# Sequence changes in a nanobody against a bacterial PIN domain-containing protein

The target was a PIN domain-containing protein from Bacteria, and the sequence used may be one domain of it.

Target sequence: MRILFDTNVLLDALLARAPHQHNAVRLLDAVETGRLEGCLAATTLTTLAYFLERAYGPAQTRDDLAHLLRRFEVLPVTRQTIEAALGAGWKDFEDAVLHEAARLADADSLVTRNAPDFRAATLSVYTPAELLAALA

The binder was a nanobody, numbered sequentially along the chain shown.

Starting design: QVQLQESGGGLVQPGGSLRLSCAASGFDLSTYILRWYRQAPGEEREFVAFIRPWIGSTNYADSVKGRFTISRDNGKNTLYLQMNSLKPEDTAVYFCVASEDLDRLSWGQGTQVTVSS

Predicted complex (target, then binder):
Amino acid sequence: MRILFDTNVLLDALLARAPHQHNAVRLLDAVETGRLEGCLAATTLTTLAYFLERAYGPAQTRDDLAHLLRRFEVLPVTRQTIEAALGAGWKDFEDAVLHEAARLADADSLVTRNAPDFRAATLSVYTPAELLAALA
Amino acid sequence: QVQLQESGGGLVQPGGSLRLSCAASGFDLSTYILRWYRQAPGEEREFVAFIRPWIGSTNYADSVKGRFTISRDNGKNTLYLQMNSLKPEDTAVYFCVASEDLDRLSWGQGTQVTVSS
């Protein structure tokens, strides 16, 4: 099952953002052990780098991003992705880009703690708790 | 209730070693940033080291780099601090800390480390 991770789920785990980090970390463990196939959008990596550098410095950030690349499929964000996201008319453009990157790559679902923000989604949307329950 | 209990402190000569343990109950430590802090008499609490969940990366105060090693065993729900090449300035009460972010901390009771000739 190929799941696109919303940027905030990755930030919750990597920055230990309470109370969300616990389920986010358990999902990363599921990716690590092969219980999930994790995807992230190419634009997620640049956002992660920004926040991780502020928290842990550039050397650790480079190691963190390399670790993610060994575990996650990186989905392209191309001109086509951006045009599709603009045409979708979502209130939050970043969320539309994530959704369209997932849709164009034929991912099965998204995981986000902000499910109402994805109510216009055409893919299945899980919260971290719902996805963990589905894995049990 | 999160409960943390340190052990392994004691009296040691300069150049010696100690291994501190911190057992967790009431929570699964595997999803927390885990930290060691220390407090010498009359001093403010000082950061010593942390270890991150999942990624597992570690960070150390400059004063302990190369001498101390933080680690954890998720199977035993326990945090460790291996302290080598101990110096008198390492004398302090050592606290284990579980933190959900940089501002929210749950503290252990502390264990005394005394380094004296």

All structures and all changes in binding reported here were computed by a model that scores predicted interfaces; none was measured.

## Glycine in place of Asp101

Glycine in place of Asp101 was a large predicted loss for binding, and the starting design remained the reference. Asp101, in CDR3, had made only slight contact with the target's Ala16. Gly101 formed a backbone-to-backbone hydrogen bond with Ala16, but the modelled pose shifted. Binder Arg52 lost its hydrogen bonds to Tyr56 and to the backbone of Leu14, and binder Thr31 no longer packed against Arg26. These losses probably outweighed the one new bond.

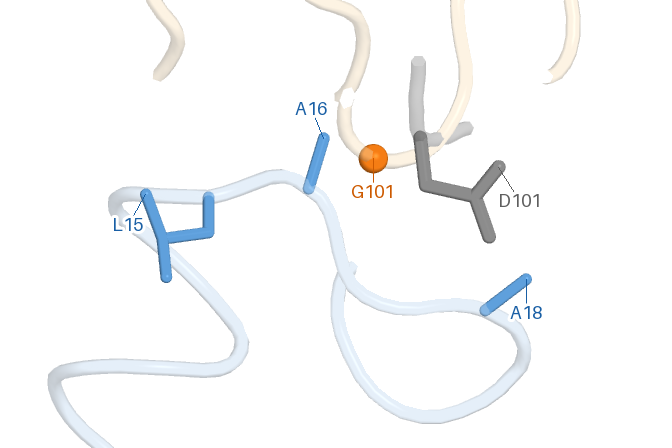
Close-up of glycine (orange) in place of the binder's Asp101 (gray), with target residues Leu15, Ala16 and Ala18 in blue. The close-ups each come from a single predicted structure, whose polar contacts are dashed; a bond that most other predictions lack is treated as absent in the text.

## Lysine in place of Arg52

Carrying lysine in place of Arg52, the binder was predicted to attach to the target less firmly, so the starting design stayed the reference. Arg52, in CDR2, had packed on the target's Tyr56, formed a salt bridge with Asp64, and hydrogen-bonded to Tyr56 and to the backbone of Leu14. Lys52 kept the packing and the salt bridge but neither hydrogen bond. Lysine has the same charge but fewer groups able to form hydrogen bonds, which may explain the loss. New contacts from binder Asp101 to the backbone of Ala18 and from binder Leu102 to Tyr56 did not make up for it.

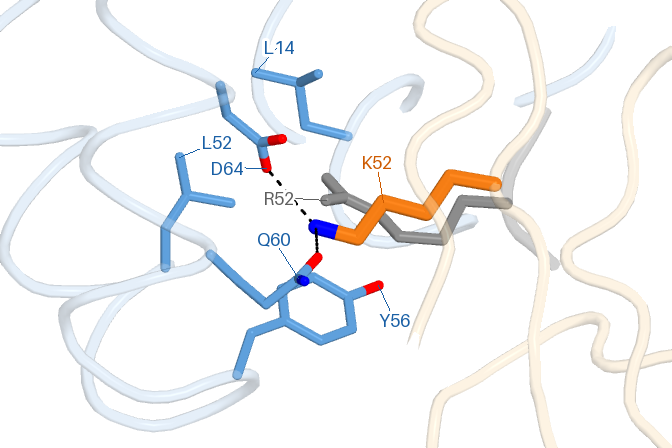
Close-up of lysine in place of the binder's Arg52, with target residues Leu14, Leu52, Tyr56, Gln60 and Asp64.

## Leucine in place of Ile55

The binder with leucine in place of Ile55 was predicted to bind the target far less avidly than the reference, which was unchanged. Ile55, in CDR2, had packed against the target's Asp64 and His67. For the leucine variant the model could not settle on a reliable placement, so no new contacts can be described. The two side chains are alike in size and polarity, and the contacts do not explain so large an effect.

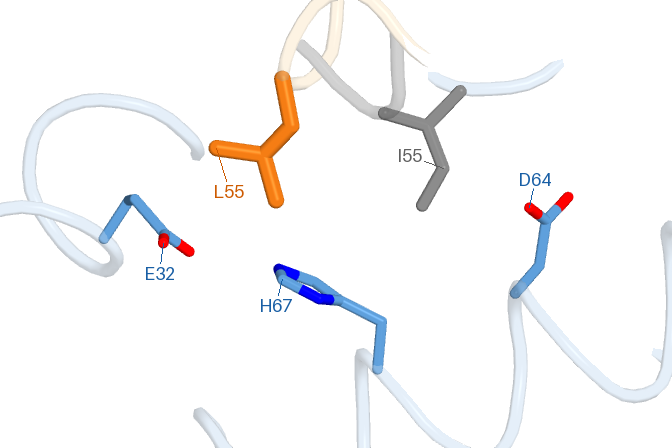
Close-up of leucine in place of the binder's Ile55, with target residues Glu32, Asp64 and His67.

## Arginine in place of Ser30

Once arginine replaced Ser30, binding was expected to stay level with the reference, and the change was not carried forward. Ser30, in CDR1, had made only slight contact with the target's Val25, whereas Arg30 formed a salt bridge with Asp29. Binder Trp54 also gained a hydrogen bond to Asp29 and packing on Val25, and binder Pro53 reached Leu14. Against this, binder Arg52 lost its hydrogen bonds to Tyr56 and the Leu14 backbone, and binder Thr31 lost its packing on Arg26. Gains and losses appear to have cancelled.

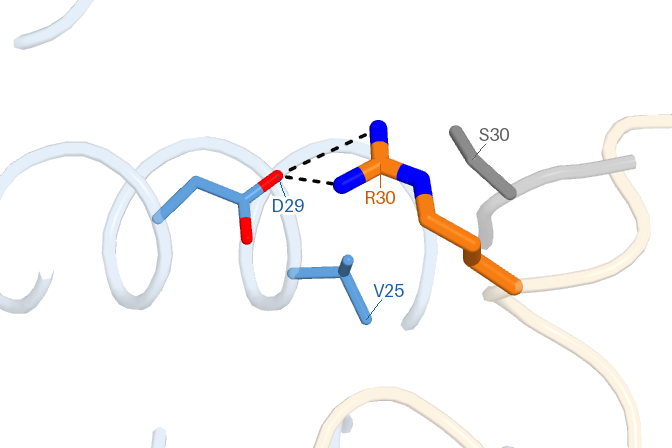
Close-up of arginine in place of the binder's Ser30, with target residues Val25 and Asp29.

## Arginine in place of Ser30 with lysine in place of Arg52

The double mutant, with arginine in place of Ser30 and lysine in place of Arg52, was predicted to bind the target more avidly than the starting design. Both changes were carried forward, and this design became the reference. Arg30 again formed its salt bridge with the target's Asp29. Lys52 kept its packing on Tyr56 and its salt bridge with Asp64, and now also hydrogen-bonded to Gln60, a contact absent when lysine was introduced alone. Since arginine alone was predicted neutral and lysine alone harmful, the gain belongs to the pair. The new bond to Gln60 may be part of the reason.

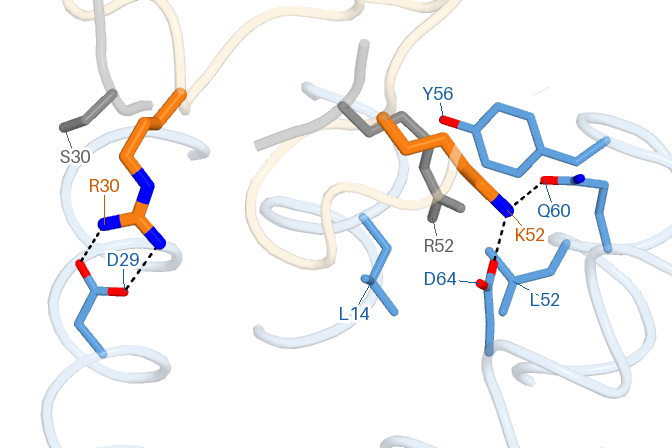
Close-up of arginine in place of the binder's Ser30 and lysine in place of its Arg52, with target residues Leu14, Asp29, Leu52, Tyr56, Gln60 and Asp64.

## Proline in place of Thr31

With proline in place of Thr31, binding to the target was predicted to be weaker than for the reference, which was kept. Thr31, in CDR1, had hydrogen-bonded to the target's His22 and packed on His22 and Val25. Pro31 kept the packing and extended it to Gln21, but its side chain cannot form a hydrogen bond. Binder Pro53 also lost its contact with Leu14. The missing polar contact is a plausible cause.

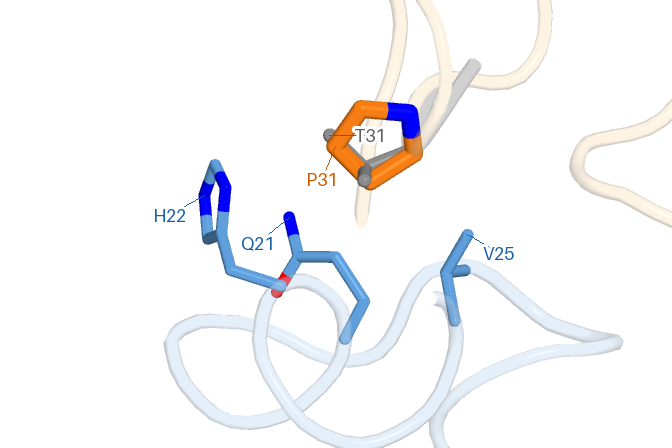
Close-up of proline in place of the binder's Thr31, with target residues Gln21, His22 and Val25.

## Isoleucine in place of Leu29, arginine in place of Lys52 and asparagine in place of Asp101

The combination of isoleucine in place of Leu29, arginine in place of Lys52 and asparagine in place of Asp101 was a predicted loss for binding, and the reference stood. Position 29 had no steady contact with the target before or after. Arg52 kept its packing on Tyr56 and salt bridge with Asp64 but lost the hydrogen bond to Gln60. Asn101 preserved the hydrogen bonds to the backbones of Ala16 and Ala18 and added packing on Ala18. The lost Gln60 bond may have contributed, but three changes came together and none can be blamed alone.

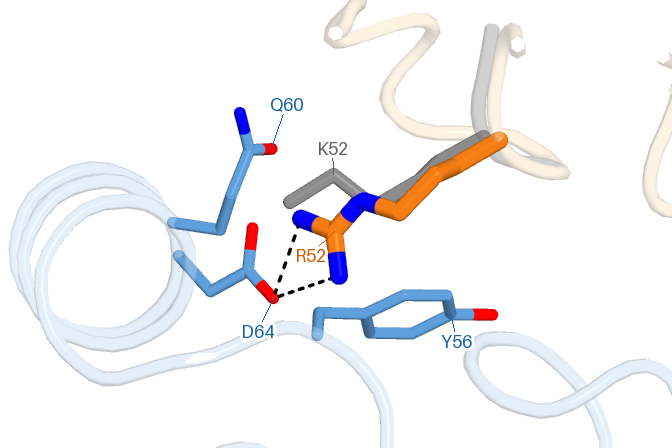
Close-up of arginine in place of the binder's Lys52, with target residues Tyr56, Gln60 and Asp64.

## Arginine in place of Lys52, glutamine in place of Glu100 and glycine in place of Asp101

Carrying arginine in place of Lys52, glutamine in place of Glu100 and glycine in place of Asp101, the binder was predicted to attach less firmly, and the reference did not change. Arg52 kept every contact of the lysine and added packing on the target's Gln60. In CDR3, Glu100 had packed on Ala16 and Ala18 and hydrogen-bonded to Gln21; Gln100 kept only the Ala18 contact. Gly101 made backbone hydrogen bonds with Leu15 and Ala16 but lost the aspartate side chain's bond to the Ala18 backbone. Binder Pro53 and Ile55 also lost contacts with Leu14. The reduced CDR3 contacts fit the result, without isolating a cause.

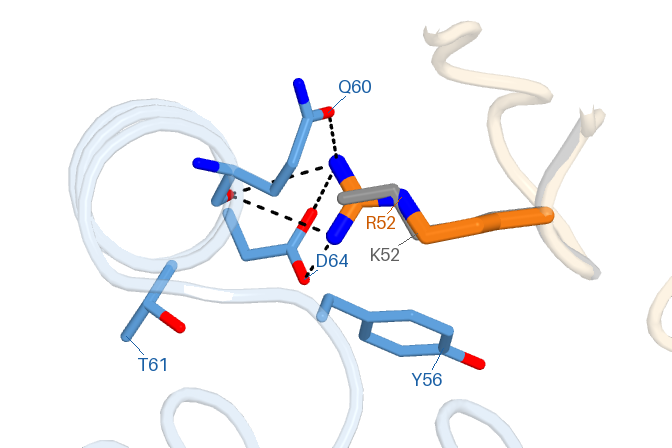
Close-up of arginine in place of the binder's Lys52, with target residues Tyr56, Gln60, Thr61 and Asp64.

## Phenylalanine in place of Arg30, lysine in place of Phe50 and leucine in place of Pro53

The binder with phenylalanine in place of Arg30, lysine in place of Phe50 and leucine in place of Pro53 was predicted to bind far less avidly than the reference, which was retained. In the reference, Arg30 formed a salt bridge with the target's Asp29, Phe50 packed on Tyr56, and Pro53 packed on Leu14. The model gave no dependable pose for the variant, so its contacts are unknown. Phenylalanine carries no charge to pair with Asp29, and lysine is not aromatic; either could have contributed.

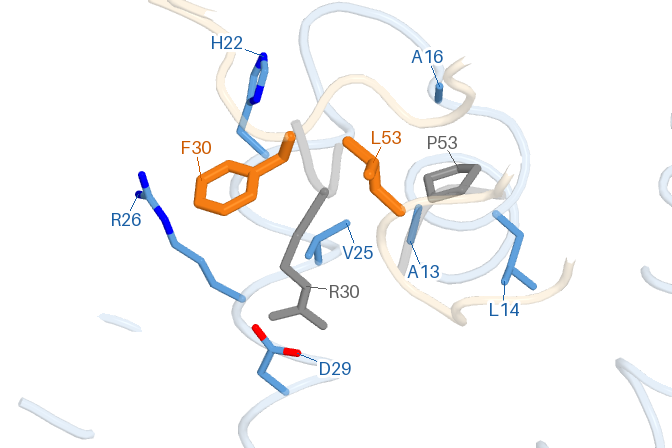
Close-up of phenylalanine in place of the binder's Arg30 and leucine in place of its Pro53, laid onto the earlier design's pose, with target residues Ala13, Leu14, Ala16, His22, Val25, Arg26 and Asp29.

## Alanine in place of Ser57

Once alanine replaced Ser57, binding was expected to increase relative to the reference. The change was carried forward, and this design became the new reference. Ser57, in CDR2, had hydrogen-bonded to the target's Asp64; Ala57 made only slight contact with Gln60. Binder Ile33 gained packing on Tyr56 and Phe50 on Gln60, while Pro53 and Ile55 lost contact with Leu14, and Ile55 with Asp64. The serine's bond may have been worth little, since Lys52 still paired with Asp64.

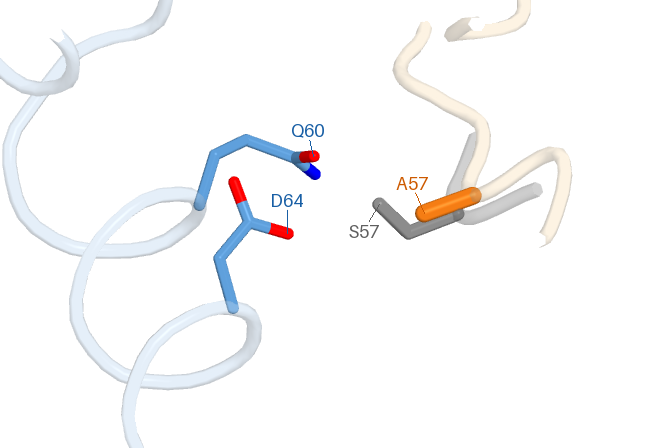
Close-up of alanine in place of the binder's Ser57, with target residues Gln60 and Asp64.

## Serine in place of Ile55 and tyrosine in place of Asp101

The mutant with serine in place of Ile55 and tyrosine in place of Asp101 was predicted to bind the target far less avidly than the reference, which remained in place. Ile55 had packed on the target's His67, and Ser55 made only faint contact with His67 and Asp64. Tyr101 formed backbone hydrogen bonds with Leu15 and Ala16 and packed on Arg17, but lost the aspartate's bond to the Ala18 backbone. Serine is smaller and more polar than isoleucine, which probably cost packing, though the two effects cannot be separated.

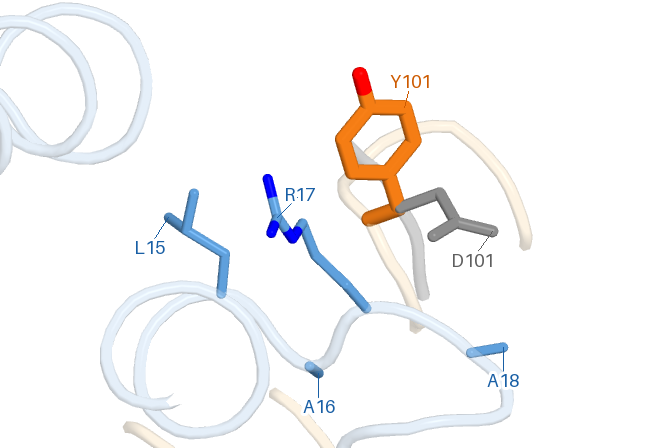
Close-up of tyrosine in place of the binder's Asp101, with target residues Leu15, Ala16, Arg17 and Ala18.

## Leucine in place of Ile33, isoleucine in place of Phe50 and tyrosine in place of Arg104

With leucine in place of Ile33, isoleucine in place of Phe50 and tyrosine in place of Arg104, binding was predicted to be weaker than for the reference, which was kept. Leu33 stayed on the target's Tyr56 but exchanged Ala16 for Leu15. Phe50 had packed on Tyr56 and Gln60, whereas Ile50 only grazed Gln60. Position 104 had little contact before and none that was steady afterwards. Binder Glu100 also lost its contacts with Ala16 and Gln21. Losing the aromatic ring at position 50 is a likely contributor, but the changes were not tested apart.

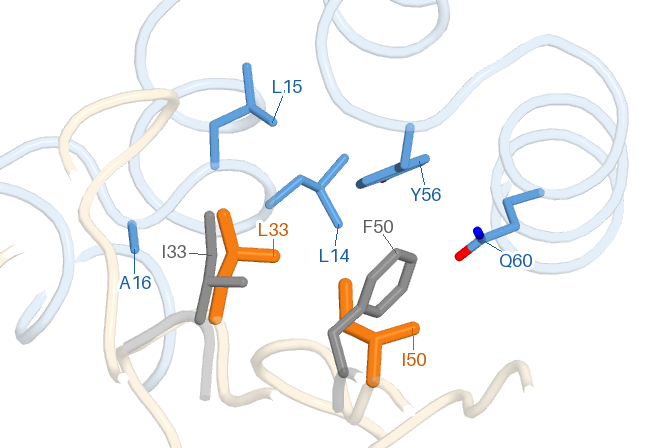
Close-up of leucine in place of the binder's Ile33 and isoleucine in place of its Phe50, with target residues Leu14, Leu15, Ala16, Tyr56 and Gln60.

## Serine in place of Arg30 and glycine in place of Asp101

Serine in place of Arg30 together with glycine in place of Asp101 was a large predicted loss for binding, and the reference was unchanged. Ser30 gave up the salt bridge with the target's Asp29, leaving only slight contact with Val25. Gly101 made backbone hydrogen bonds with Leu15 and Ala16 but lost the side-chain bond to the Ala18 backbone. Binder Glu100 lost its contacts with Ala16 and Gln21. The missing charge at position 30 probably contributed.

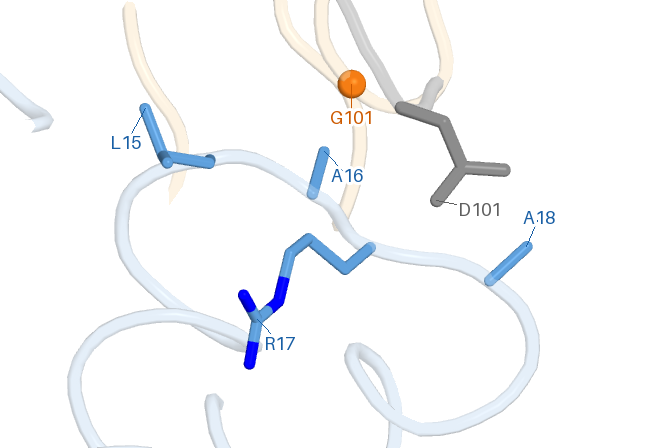
Close-up of glycine in place of the binder's Asp101, with target residues Leu15, Ala16, Arg17 and Ala18.

## Serine in place of Arg30, serine in place of Ala57 and asparagine in place of Asp101

Carrying serine in place of Arg30, serine in place of Ala57 and asparagine in place of Asp101, the binder was predicted to attach much less firmly, and the reference stayed. The salt bridge with the target's Asp29 was lost again. Ser57 restored a hydrogen bond to Asp64, and Asn101 kept the aspartate's hydrogen bonds while adding packing on Ala18. With contacts at positions 57 and 101 maintained or increased, the lost charge pair is the likeliest explanation, though not an isolated one.

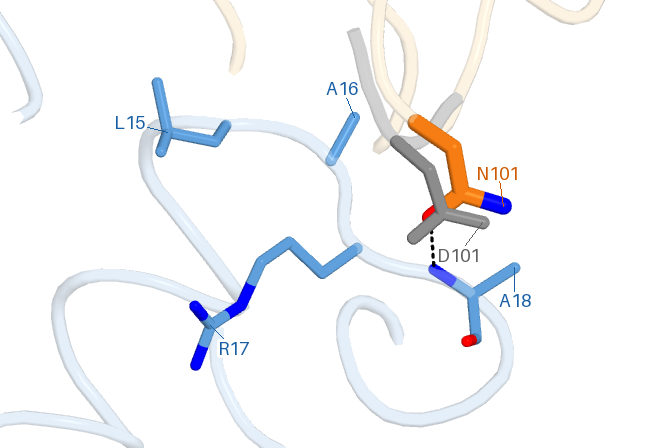
Close-up of asparagine in place of the binder's Asp101, with target residues Leu15, Ala16, Arg17 and Ala18.

## Asparagine in place of Lys52 and histidine in place of Trp54

The binder with asparagine in place of Lys52 and histidine in place of Trp54 was predicted to bind far less avidly than the reference, which was retained. Lys52 had packed on the target's Tyr56, hydrogen-bonded to Gln60 and paired with Asp64. Trp54, in CDR2, had packed on Leu14, Leu28, His67 and Leu68 and hydrogen-bonded to Asp29. No trustworthy pose emerged for the variant. Asparagine has no charge for Asp64, and histidine is smaller than tryptophan, so both may have cost binding.

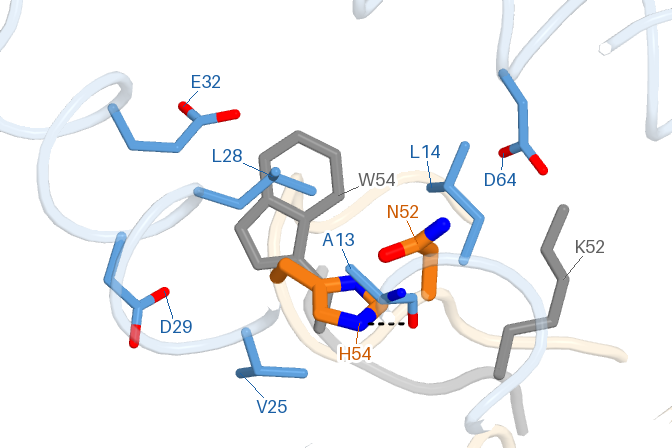
Close-up of histidine in place of the binder's Trp54 and asparagine in place of its Lys52, with target residues Ala13, Leu14, Val25, Leu28, Asp29, Glu32 and Asp64.

## Valine in place of Ile33, aspartate in place of Phe50 and alanine in place of Leu102

Once valine replaced Ile33, aspartate replaced Phe50 and alanine replaced Leu102, binding was expected to decrease greatly relative to the reference, which stood. Ile33 had packed on the target's Ala16 and Tyr56, Phe50 on Tyr56 and Gln60, and Leu102, in CDR3, on Ala55. The variant's placement was too uncertain to read contacts from. All three new side chains are smaller, and aspartate is also charged, so lost hydrophobic packing is a reasonable inference.

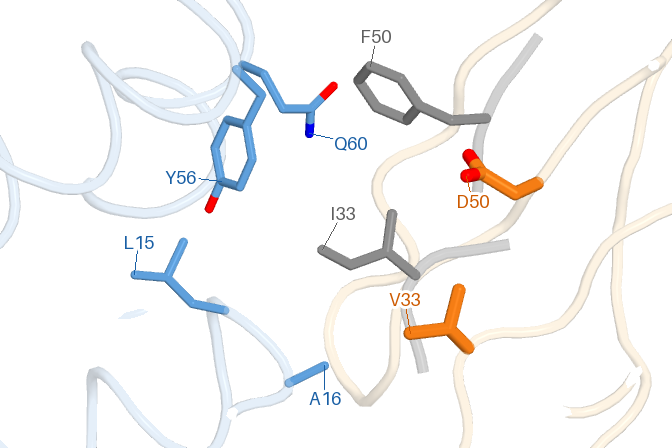
Close-up of valine in place of the binder's Ile33 and aspartate in place of its Phe50, with target residues Leu15, Ala16, Tyr56 and Gln60.

## Leucine in place of Ile55, glutamine in place of Ser99 and glycine in place of Asp101

The mutant with leucine in place of Ile55, glutamine in place of Ser99 and glycine in place of Asp101 was predicted to bind the target more avidly than the reference. All three changes were carried forward in a new reference. Leu55 packed on the target's Glu32 as well as His67. Gln99, like the serine, touched Ala16 only lightly. Gly101 hydrogen-bonded through its backbone to Leu15 and Ala16, without the aspartate's bond to the Ala18 backbone. Binder Lys52 gained packing on Gln60 and a bond to its backbone, while Thr31 lost its bond to His22 and Glu100 its contacts with Ala16 and Gln21. Leu55 and Gly101 had each been predicted harmful alone in the starting design. The contacts do not explain this reversal, and no single change can be credited.

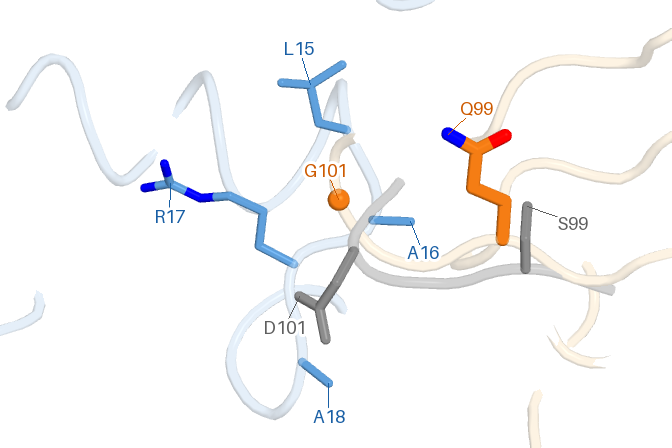
Close-up of glycine in place of the binder's Asp101 and glutamine in place of its Ser99, with target residues Leu15, Ala16, Arg17 and Ala18.

## Serine in place of Pro53 and leucine in place of Glu100

With serine in place of Pro53 and leucine in place of Glu100, binding was predicted to be far weaker than for the reference, and neither change was kept. Pro53 had packed on the target's Leu14; Ser53 instead hydrogen-bonded to the backbones of Ala13 and Leu14. Leu100 packed on Ala16 where Glu100 had packed on Ala18. Binder Lys52 and Asn59 both lost packing on Gln60. Those losses may have contributed, but the contacts do not fully account for so large a drop.

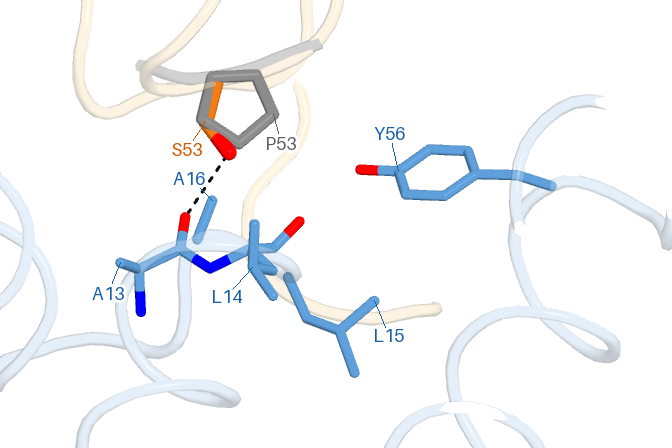
Close-up of serine in place of the binder's Pro53, with target residues Ala13, Leu14, Leu15, Ala16 and Tyr56.

## The final design

The best design overall was the one that introduced Leu55, Gln99 and Gly101 on top of Arg30, Lys52 and Ala57. It was predicted to bind much more strongly than the starting design, with a confidently modelled interface.

Final design: QVQLQESGGGLVQPGGSLRLSCAASGFDLRTYILRWYRQAPGEEREFVAFIKPWLGATNYADSVKGRFTISRDNGKNTLYLQMNSLKPEDTAVYFCVAQEGLDRLSWGQGTQVTVSS

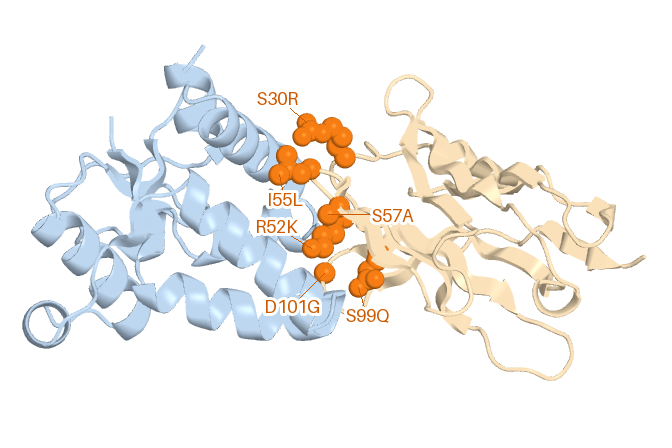
The whole final complex, with the target in pale blue, the binder in pale orange, and the side chains that differ from the starting design as orange spheres.

## What this target wants from a binder

The predictions favor a CDR2 that carries much of the interface, supported by CDR1 and CDR3. Position 30 wants a positive charge facing the target's Asp29. Arginine there helped once Lys52 was present, and both designs that returned it to serine were predicted far weaker, though other changes came with them. Position 52 also wants a positive charge, for Asp64, with a reach to Tyr56 and Gln60. Lysine was favored over arginine only alongside Arg30, so the two positions are best chosen together.

Position 54 appears to want the broad aromatic surface of tryptophan, which in the final model spans Leu14, Val25, Leu28, Glu32 and His67 and hydrogen-bonds to Asp29. Position 50 favors phenylalanine against Tyr56 and Gln60, and position 33 a hydrophobic side chain, with isoleucine the best seen. Every replacement at these three positions was predicted to weaken binding, but always in company with other changes. Proline at 53 and threonine at 31 are also the safer choices, the latter even though its bond to His22 is absent from the final model.

Position 57 favors a small alanine over serine, despite the lost hydrogen bond to Asp64. Position 55 wants a hydrophobic side chain, but whether isoleucine or leucine is better depended on the rest of the design. The same holds for glycine at 101, which meets Leu15 and Ala16 through its backbone alone.

What the predictions advise against is removing the positive charges at 30 and 52, placing charged or smaller side chains at 50, shrinking Trp54, or putting a polar residue at 55. They also caution against judging a change by its count of hydrogen bonds, or assuming that its effect in one design will hold in another.